# Fitting a minibinder to a helical surface on a PRD domain

How does a small protein cover a greasy surface that has charges scattered through it? That was the problem posed by our target, a PRD domain-containing protein from Propionibacteriales. Its helices presented leucines, valines and phenylalanines alongside arginines and an aspartate. Hydrocarbon gains from leaving water, whereas a charge pays for it unless it finds a partner.

The target sequence was: MSASRFVTHLRYVFARIDRRVQIDDTPHALVHSISETYPDEMATAQRIAYLVQVGLRASITGDETAFVALHVARLVKDVRGLERQPGHGGRAEGRT

The starting minibinder, 83 residues long, was: NNSIKFSRTELIVLRLILGALAIELKEAKEEEKEATSKDDKKERKRIRSFRKTIIKIMRILISALKDNGEDARDFEDFVANNQ

In silico complex, binder last:
């Protein structure tokens, strides 16, 4: 079940935020590729990151936000499979 | 802060994130018990700080659900029982 892997990955993101040792050296091409492939999910992740930054009075790097966006994309795919919504082409050329 | 609007799909995603955080909170409580039984004060303090951060994040996301008209009573009760 992808939920177990999702829980594990979120643990590390929030542990890094808590310890103030966030990822900030991801290659720009990788972050750009995530934004290009999952633009809606990146926007969702940015809104989540904004809420968390305000509430914790702490910054969240763009790298961490991009990794959250990957997890959001997985969850959206799972949710859309349950709702049978028209998607962003979940079978398009390896983006999923 | 100002209310941020989320779509229906996004609200379901927030609930899934809250569920994941609930699991993390329970695991951190067990880890704190283990650190206490080992008299490892440094590790206990570290875990306690992490638990407080998870609770804060859960409360932030609960508030976002409520601002979007969602019932979040199950998560509110969970946080209250696991402080």
């Amino acid at each position: 079940m992808s939920a177990s892997r999702f829980v594990t990955h979120l643990r590390y993101v929030f542990a890094r935020i808590d310890r103030r040792v966030q990822i900030d050296d991801t290659p720009h091409a990788l972050v750009h590729s995530i934004s290009e492939t999952y633009p809606d999910e990146m926007a969702t992740a940015q809104r989540i990151a904004y809420l968390v930054q305000v509430g914790l009075r702490a910054s969240i790097t763009g790298d961490e936000t991009a990794f959250v966006a990957l997890h959001v994309a997985r969850l959206v795919k799972d949710v859309r499979g349950l709702e049978r919504q028209p998607g962003h082409g979940g079978r398009a050329e390896g983006r999923t | 802060n100002n209310s941020i609007k989320f779509s229906r799909t996004e609200l379901i995603v927030l609930r899934l994130i809250l569920g994941a955080l609930a699991i993390e909170l329970k695991e951190a409580k067990e880890e704190e018990k283990e650190a206490t039984s080992k008299d490892d004060k440094k590790e206990r303090k570290r875990i306690r700080s992490f638990r407080k951060t998870i609770i804060k994040i859960m409360r932030i996301l609960i508030s976002a659900l409520k601002d979007n008209g969602e019932d979040a009573r199950d998560f509110e009760d969970f946080v209250a029982n696991n402080q």

None of these binders was made or assayed, so every structure and binding effect is a prediction. A script chose the substitutions, and each mutant was built on the running best and compared with it. Substitutions always refer to the binder.

## The faces of the two helices

Let's begin in the binder's helix 1, with V13→A. Predicted affinity fell sharply. The valine had rested against a nonpolar cluster formed by target V72, L75 and V76, and with alanine the binder could no longer be placed reliably on the target. Alanine lacks valine's branching methyl groups, and the likely reading is that this cluster needed their bulk. The starting design remained the running best.

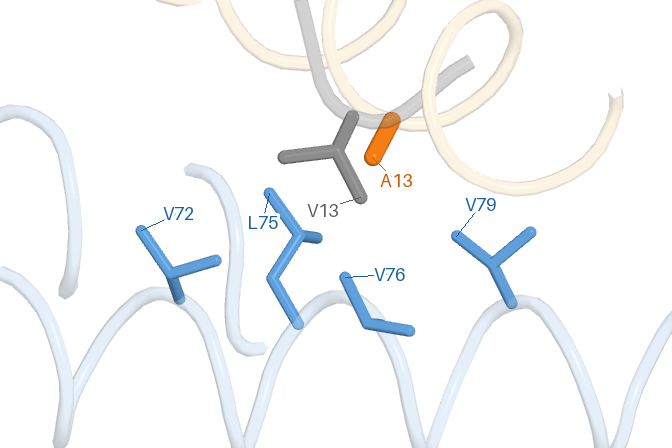
V13→A beside target V72, L75, V76 and V79, with the old side chain in gray, the new one in orange and target residues in blue. The close-ups each come from a single predicted structure, whose polar contacts are dashed; the text counts only contacts that most of the models share.

Over in helix 2, R46→E was predicted to boost binding. The arginine had sat near target R19, positive beside positive, while the glutamate only grazed target D18. Some helix 1 packing disappeared, including that of binder I17 on target F6, so the gain plausibly came from relieving the repulsion. This mutant became the running best.

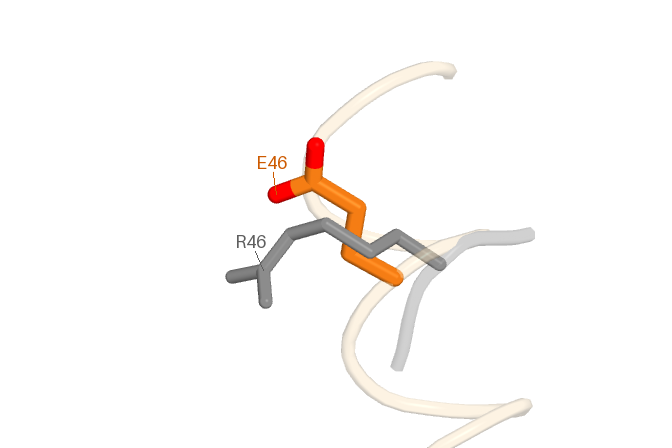
R46→E, with no target residue near enough to be drawn.

Further along that helix came K56→I, which scored below the running best. The lysine had leaned on target L56, and isoleucine reached target G55 as well. Helix 1 gained some contacts, but binder I17 left target L10, and binder T53 lost both its hydrogen bond and its packing with target D18. Those losses may have outweighed the extra nonpolar contact, and the lysine stayed.

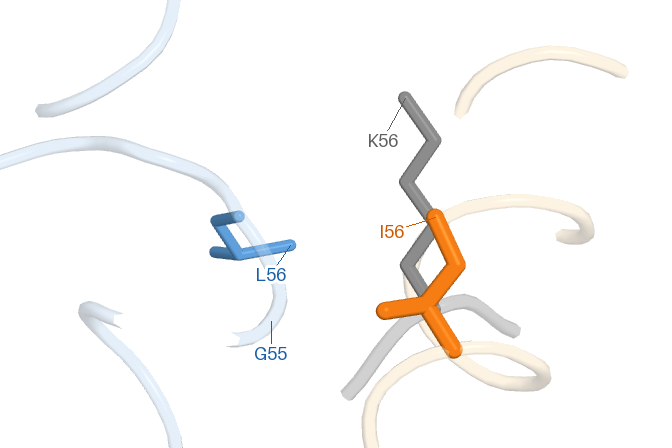
K56→I next to target G55 and L56.

## Around target R11, F14 and G55

What about E24→F, in helix 1? Predicted binding was stronger. The glutamate had lain against target R11 and formed a salt bridge with it. Phenylalanine gave up the bridge, kept the packing, and spread onto target V7, L10 and F14, while binder F50 gained a backbone hydrogen bond to target D18. Remember that arginine has a hydrocarbon stem, so even this charged spot offered a largely nonpolar surface. Covering it was apparently worth more than the ion pair, and F24 was carried forward.

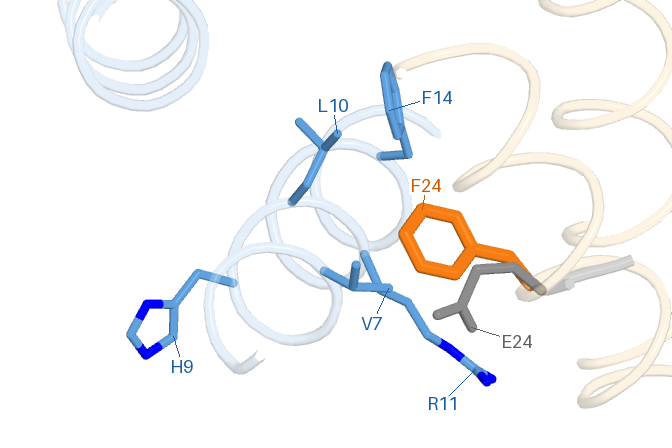
E24→F among target V7, H9, L10, R11 and F14.

At the same position, F24→W was predicted to diminish binding greatly. Tryptophan touched the same target residues, V7, L10, R11 and F14, so its own contacts don't explain the drop. Across in helix 2, however, binder F50 lost its backbone hydrogen bond to target D18, and binder I54 came away from target F14. Perhaps the larger ring fitted only by displacing its neighbors. The running best kept phenylalanine.

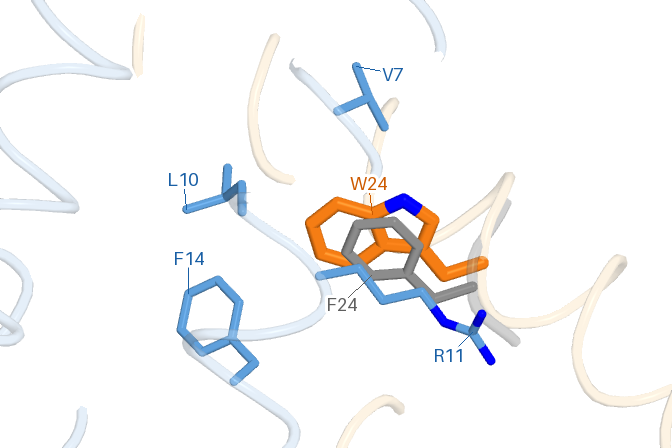
F24→W with target V7, L10, R11 and F14.

The helix 2 mutant F50→I scored far below the running best. Phenylalanine had lain across target R11, F14 and A15, with that backbone hydrogen bond to D18. Isoleucine made only glancing contact with target A15, D18 and R19, and binder F24 lost touch with target F14. Both side chains are hydrophobic, which points to shape: isoleucine branches right beside the backbone and may have been unable to reach the same surface. F50 stayed.

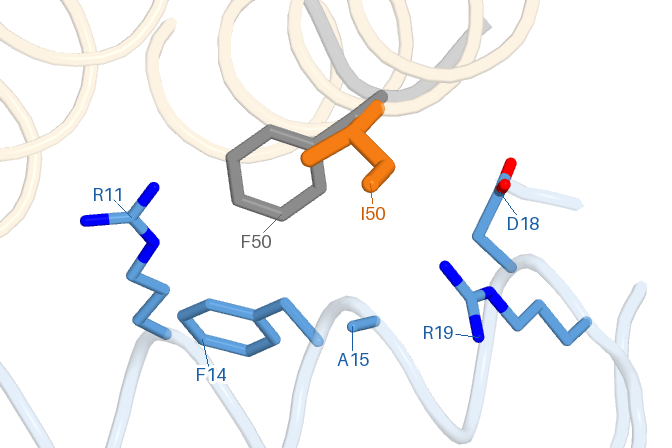
F50→I facing target R11, F14, A15, D18 and R19.

With I60→F, further down helix 2, predicted affinity fell. Isoleucine had nestled among target L51, V52, G55 and L56, whereas phenylalanine retained only G55. A glycine leaves a shallow hollow on a helix, and the rigid ring probably suited this one poorly. A new contact between binder T53 and target L56 did not make up the difference, so I60 was kept.

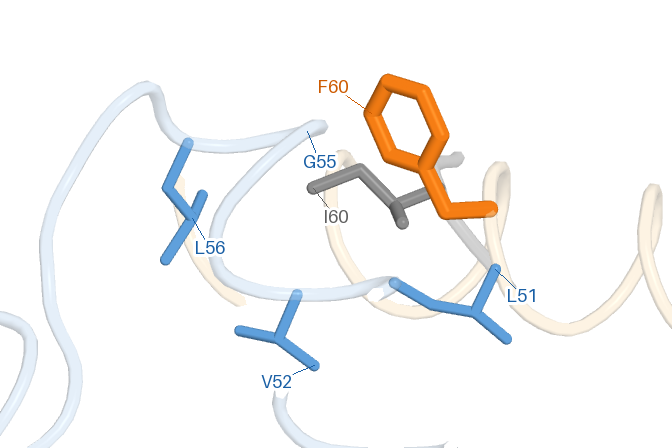
I60→F against target L51, V52, G55 and L56.

Now take a pair in helix 1, T9→S/F24→I. Predicted affinity rose. Threonine had touched target V76, while serine had no lasting partner. Isoleucine held on to target V7, L10 and R11 but let go of F14. Elsewhere, binder K5 gained a backbone hydrogen bond to target R47, and binder V13 and I17 met target T44 and I48, respectively. In exchange, binder I4 left target R47, binder V13 left target L75, and binder E10 lost its hydrogen bond to target T44.

The helix may have settled more comfortably, though we can't credit either substitution alone. Both joined R46→E in the running best.

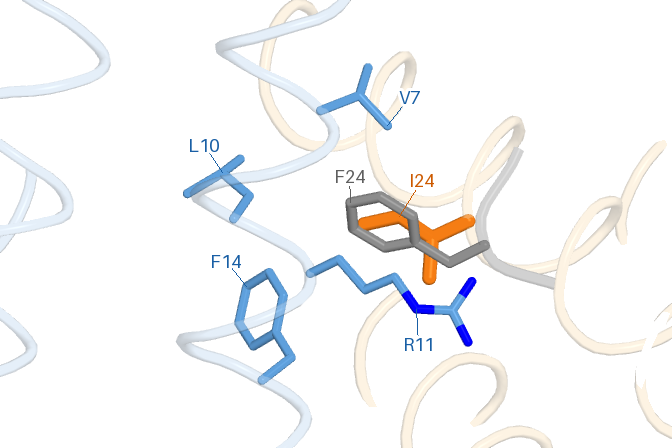
F24→I, from T9→S/F24→I, with target V7, L10, R11 and F14.

## Along helix 1 and across to helix 2

L14→Q left predicted binding about the same. Leucine had only brushed target I48, and glutamine packed against it. That a polar amide could stand in for leucine suggests that this helix 1 position lay at the margin of the interface. The running best was unchanged.

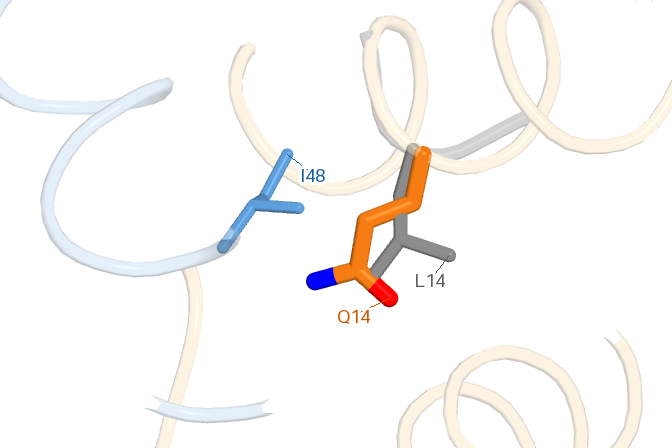
L14→Q beside target I48.

Further along the helix, L21→A/E27→D was predicted to diminish binding. Alanine still touched target F14, as leucine had, but the shorter aspartate scarcely reached target R11 and lost glutamate's salt bridge. Binder I24 picked up target F14, while binder I54 lost it and binder F50 stopped packing against target D18. Either thinner coverage of the target's ring or the missing bridge could have been responsible, and this mutant alone couldn't separate them. Neither substitution was kept.

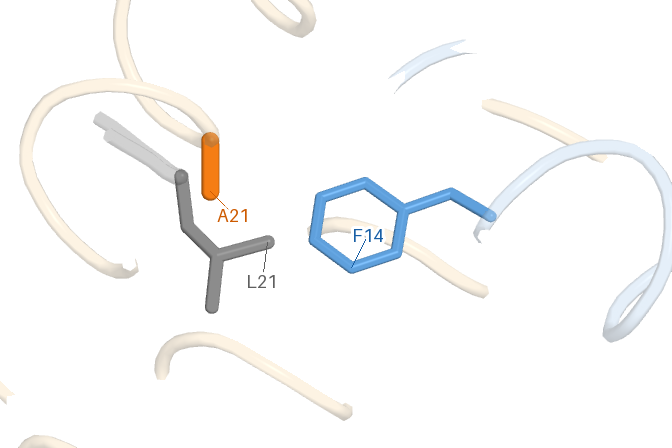
L21→A, from L21→A/E27→D, with target F14.

The pair E10→S/L16→V scored about level with the running best. Serine gave up glutamate's salt bridge to target R47, but stayed against target T44 and hydrogen-bonded to it. At position 16, the contact moved from target L75 to target F6. Other packing was traded too, with binder L61 replacing binder I17 on target I48. The gains and losses seem to have cancelled, and the pair was set aside.

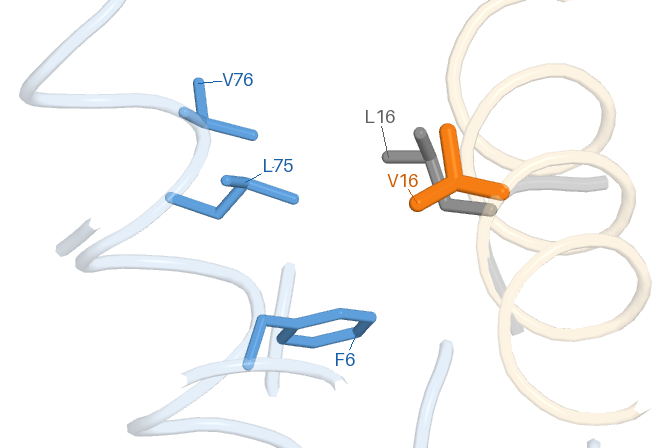
L16→V, from E10→S/L16→V, near target F6, L75 and V76.

Back at position 14, L14→Y made little difference to predicted affinity. Tyrosine reached target T44 and I48, where leucine had hardly touched the latter, and binder L61 also met I48. But the binder's N-terminal loop loosened: I4 left target Y50 and L51, and K5 lost its backbone hydrogen bond to target R47. Contact gained in one place was apparently paid for in another, and leucine stayed.

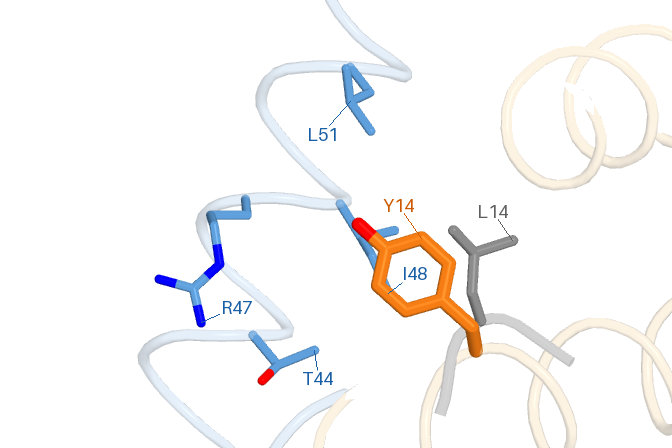
L14→Y with target T44, R47, I48 and L51.

For E10→Q/I57→Y, with a substitution in each helix, predicted binding was weaker. Glutamine remained against target T44 and turned the salt bridge with target R47 into a hydrogen bond. Tyrosine kept isoleucine's partners, target F14, V52 and L56. Meanwhile, binder I17 lost target I48, binder I60 lost target V52, and binder S49 lost its hydrogen bond to target D18. Crowding by the ring is one possible cause and the missing charge is another. Both substitutions were dropped.

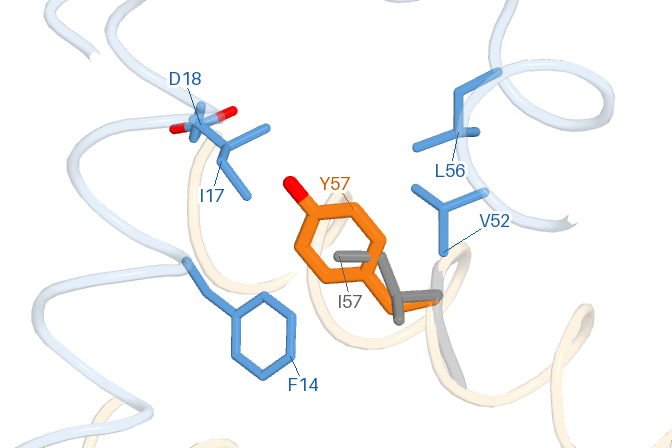
I57→Y, from E10→Q/I57→Y, among target F14, I17, D18, V52 and L56.

## The target helix from V7 to D18

With I17→R/F50→H, predicted affinity fell steeply. Binder I17 had packed against target L10 and I48, and binder F50 against target R11, F14, A15 and D18. The mutant gave no trustworthy bound arrangement, so there were no new contacts to read. Burying arginine among hydrocarbons is generally costly, and histidine is more polar than phenylalanine, so either could have contributed. The running best stood.

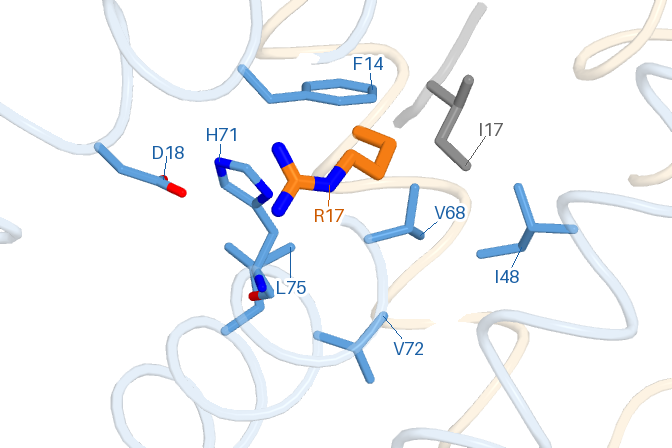
I17→R, from I17→R/F50→H, with target F14, D18, I48, V68, H71, V72 and L75.

The single substitution F50→D made predicted binding far weaker. Aspartate did form a salt bridge with target R19, but it also put a negative charge beside target D18. The ring's broad packing was gone, and binder I54 slipped off target F14. The new ion pair presumably couldn't repay both the repulsion and the uncovered surface, and phenylalanine was retained.

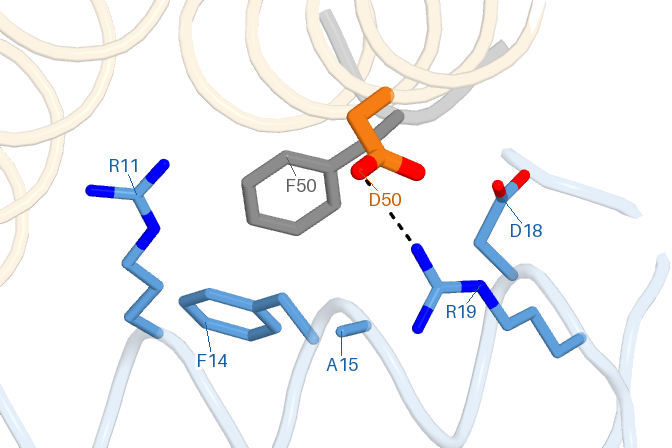
F50→D facing target R11, F14, A15, D18 and R19.

In helix 1, I23→L left predicted affinity essentially where it was. Both isomers rested on target V7, which suggests that this small nonpolar contact was indifferent to where the side chain branched. I23 stayed in the running best.

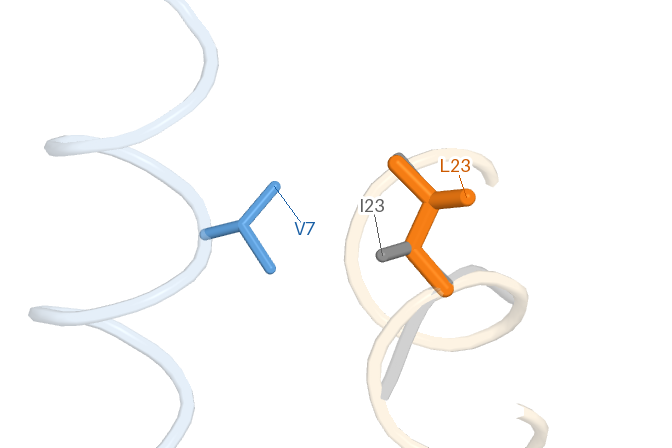
I23→L beside target V7.

And F50→L? It scored roughly even with the running best. Leucine touched less of the target than the ring had, packing against A15 and making a backbone hydrogen bond to D18. So an aromatic ring was apparently not essential. Recall that isoleucine, on an earlier running best, had done far worse. Leucine branches one carbon further out, which may have let it reach the surface. With no clear gain, F50 remained.

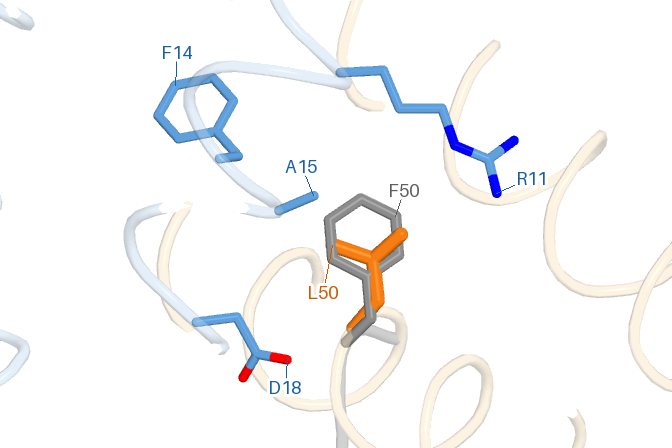
F50→L with target R11, F14, A15 and D18.

Next door, S49→E had no appreciable effect on predicted binding. Serine's hydrogen bond to target D18 disappeared, and glutamate only skimmed that residue. The bond was probably worth little, and the flexible acid may have turned toward water, avoiding repulsion. Serine was kept.

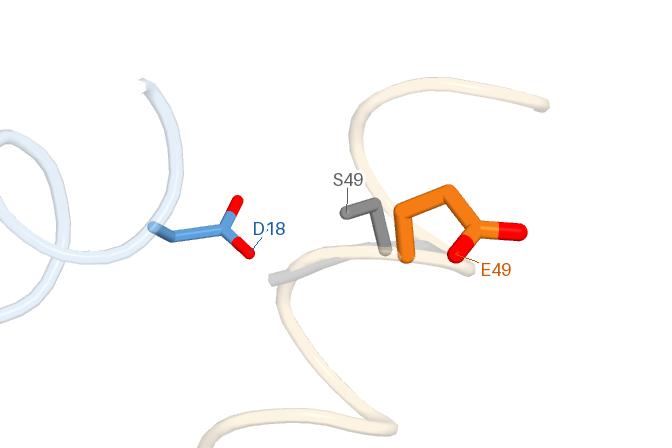
S49→E next to target D18.

With E27→D on its own, predicted affinity held about steady. The salt bridge to target R11 again gave way to a faint contact, so that bridge appeared dispensable, perhaps because binder E31 also paired with R11 in the running best. By inference, the earlier loss with L21→A/E27→D came from shrinking L21, alone or in combination. The substitution was not carried forward.

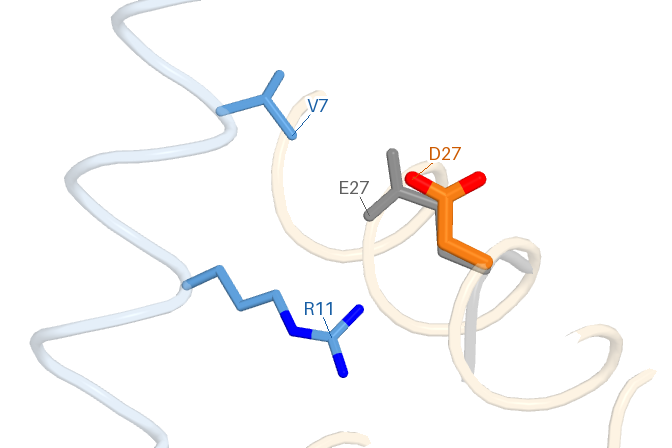
E27→D near target V7 and R11.

## The whole interface

The overall best was the mutant produced by T9→S/F24→I, which differed from the start by T9→S/E24→I/R46→E. It scored far above the starting design, and its interface was predicted with confidence.

Its sequence was: NNSIKFSRSELIVLRLILGALAIILKEAKEEEKEATSKDDKKERKEIRSFRKTIIKIMRILISALKDNGEDARDFEDFVANNQ

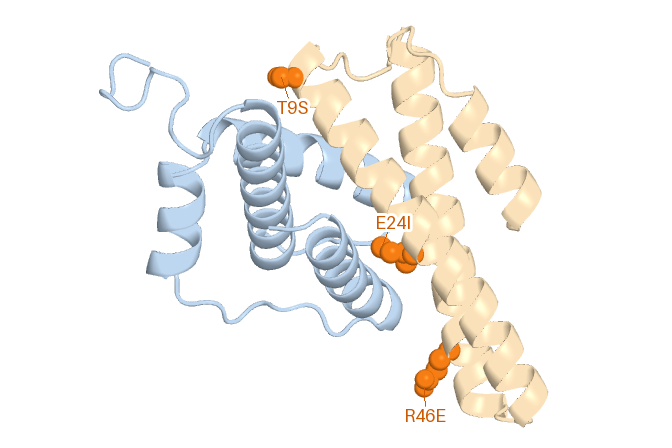
The final complex, with the target in pale blue, the binder in pale orange and the side chains that differ from the start as orange spheres.

So what did this target want from a binder? The predictions favored a nonpolar face of well-fitted side chains across both helices. On helix 1, that meant valine rather than alanine at 13, and isoleucine or phenylalanine at 24, against target V7, L10 and R11. Binder I17 and L21 also seemed to carry the interface, although that evidence came from paired substitutions. On helix 2, the predictions favored phenylalanine or leucine at 50, over target A15, and isoleucine at 60, by target G55, with binder I57 packed alongside. At the rim, they preferred glutamate to arginine at 46 and lysine to isoleucine at 56, while binder positions 14, 23, 27 and 49 tolerated the single substitutions tried.

The things to avoid, by these predictions, were oversized rings, such as tryptophan at 24 or phenylalanine at 60, isoleucine or aspartate at 50, and like charges held close to target D18 or R19. Several individual salt bridges and hydrogen bonds could be given up, while predicted binding appeared far more sensitive to the fit of the nonpolar side chains.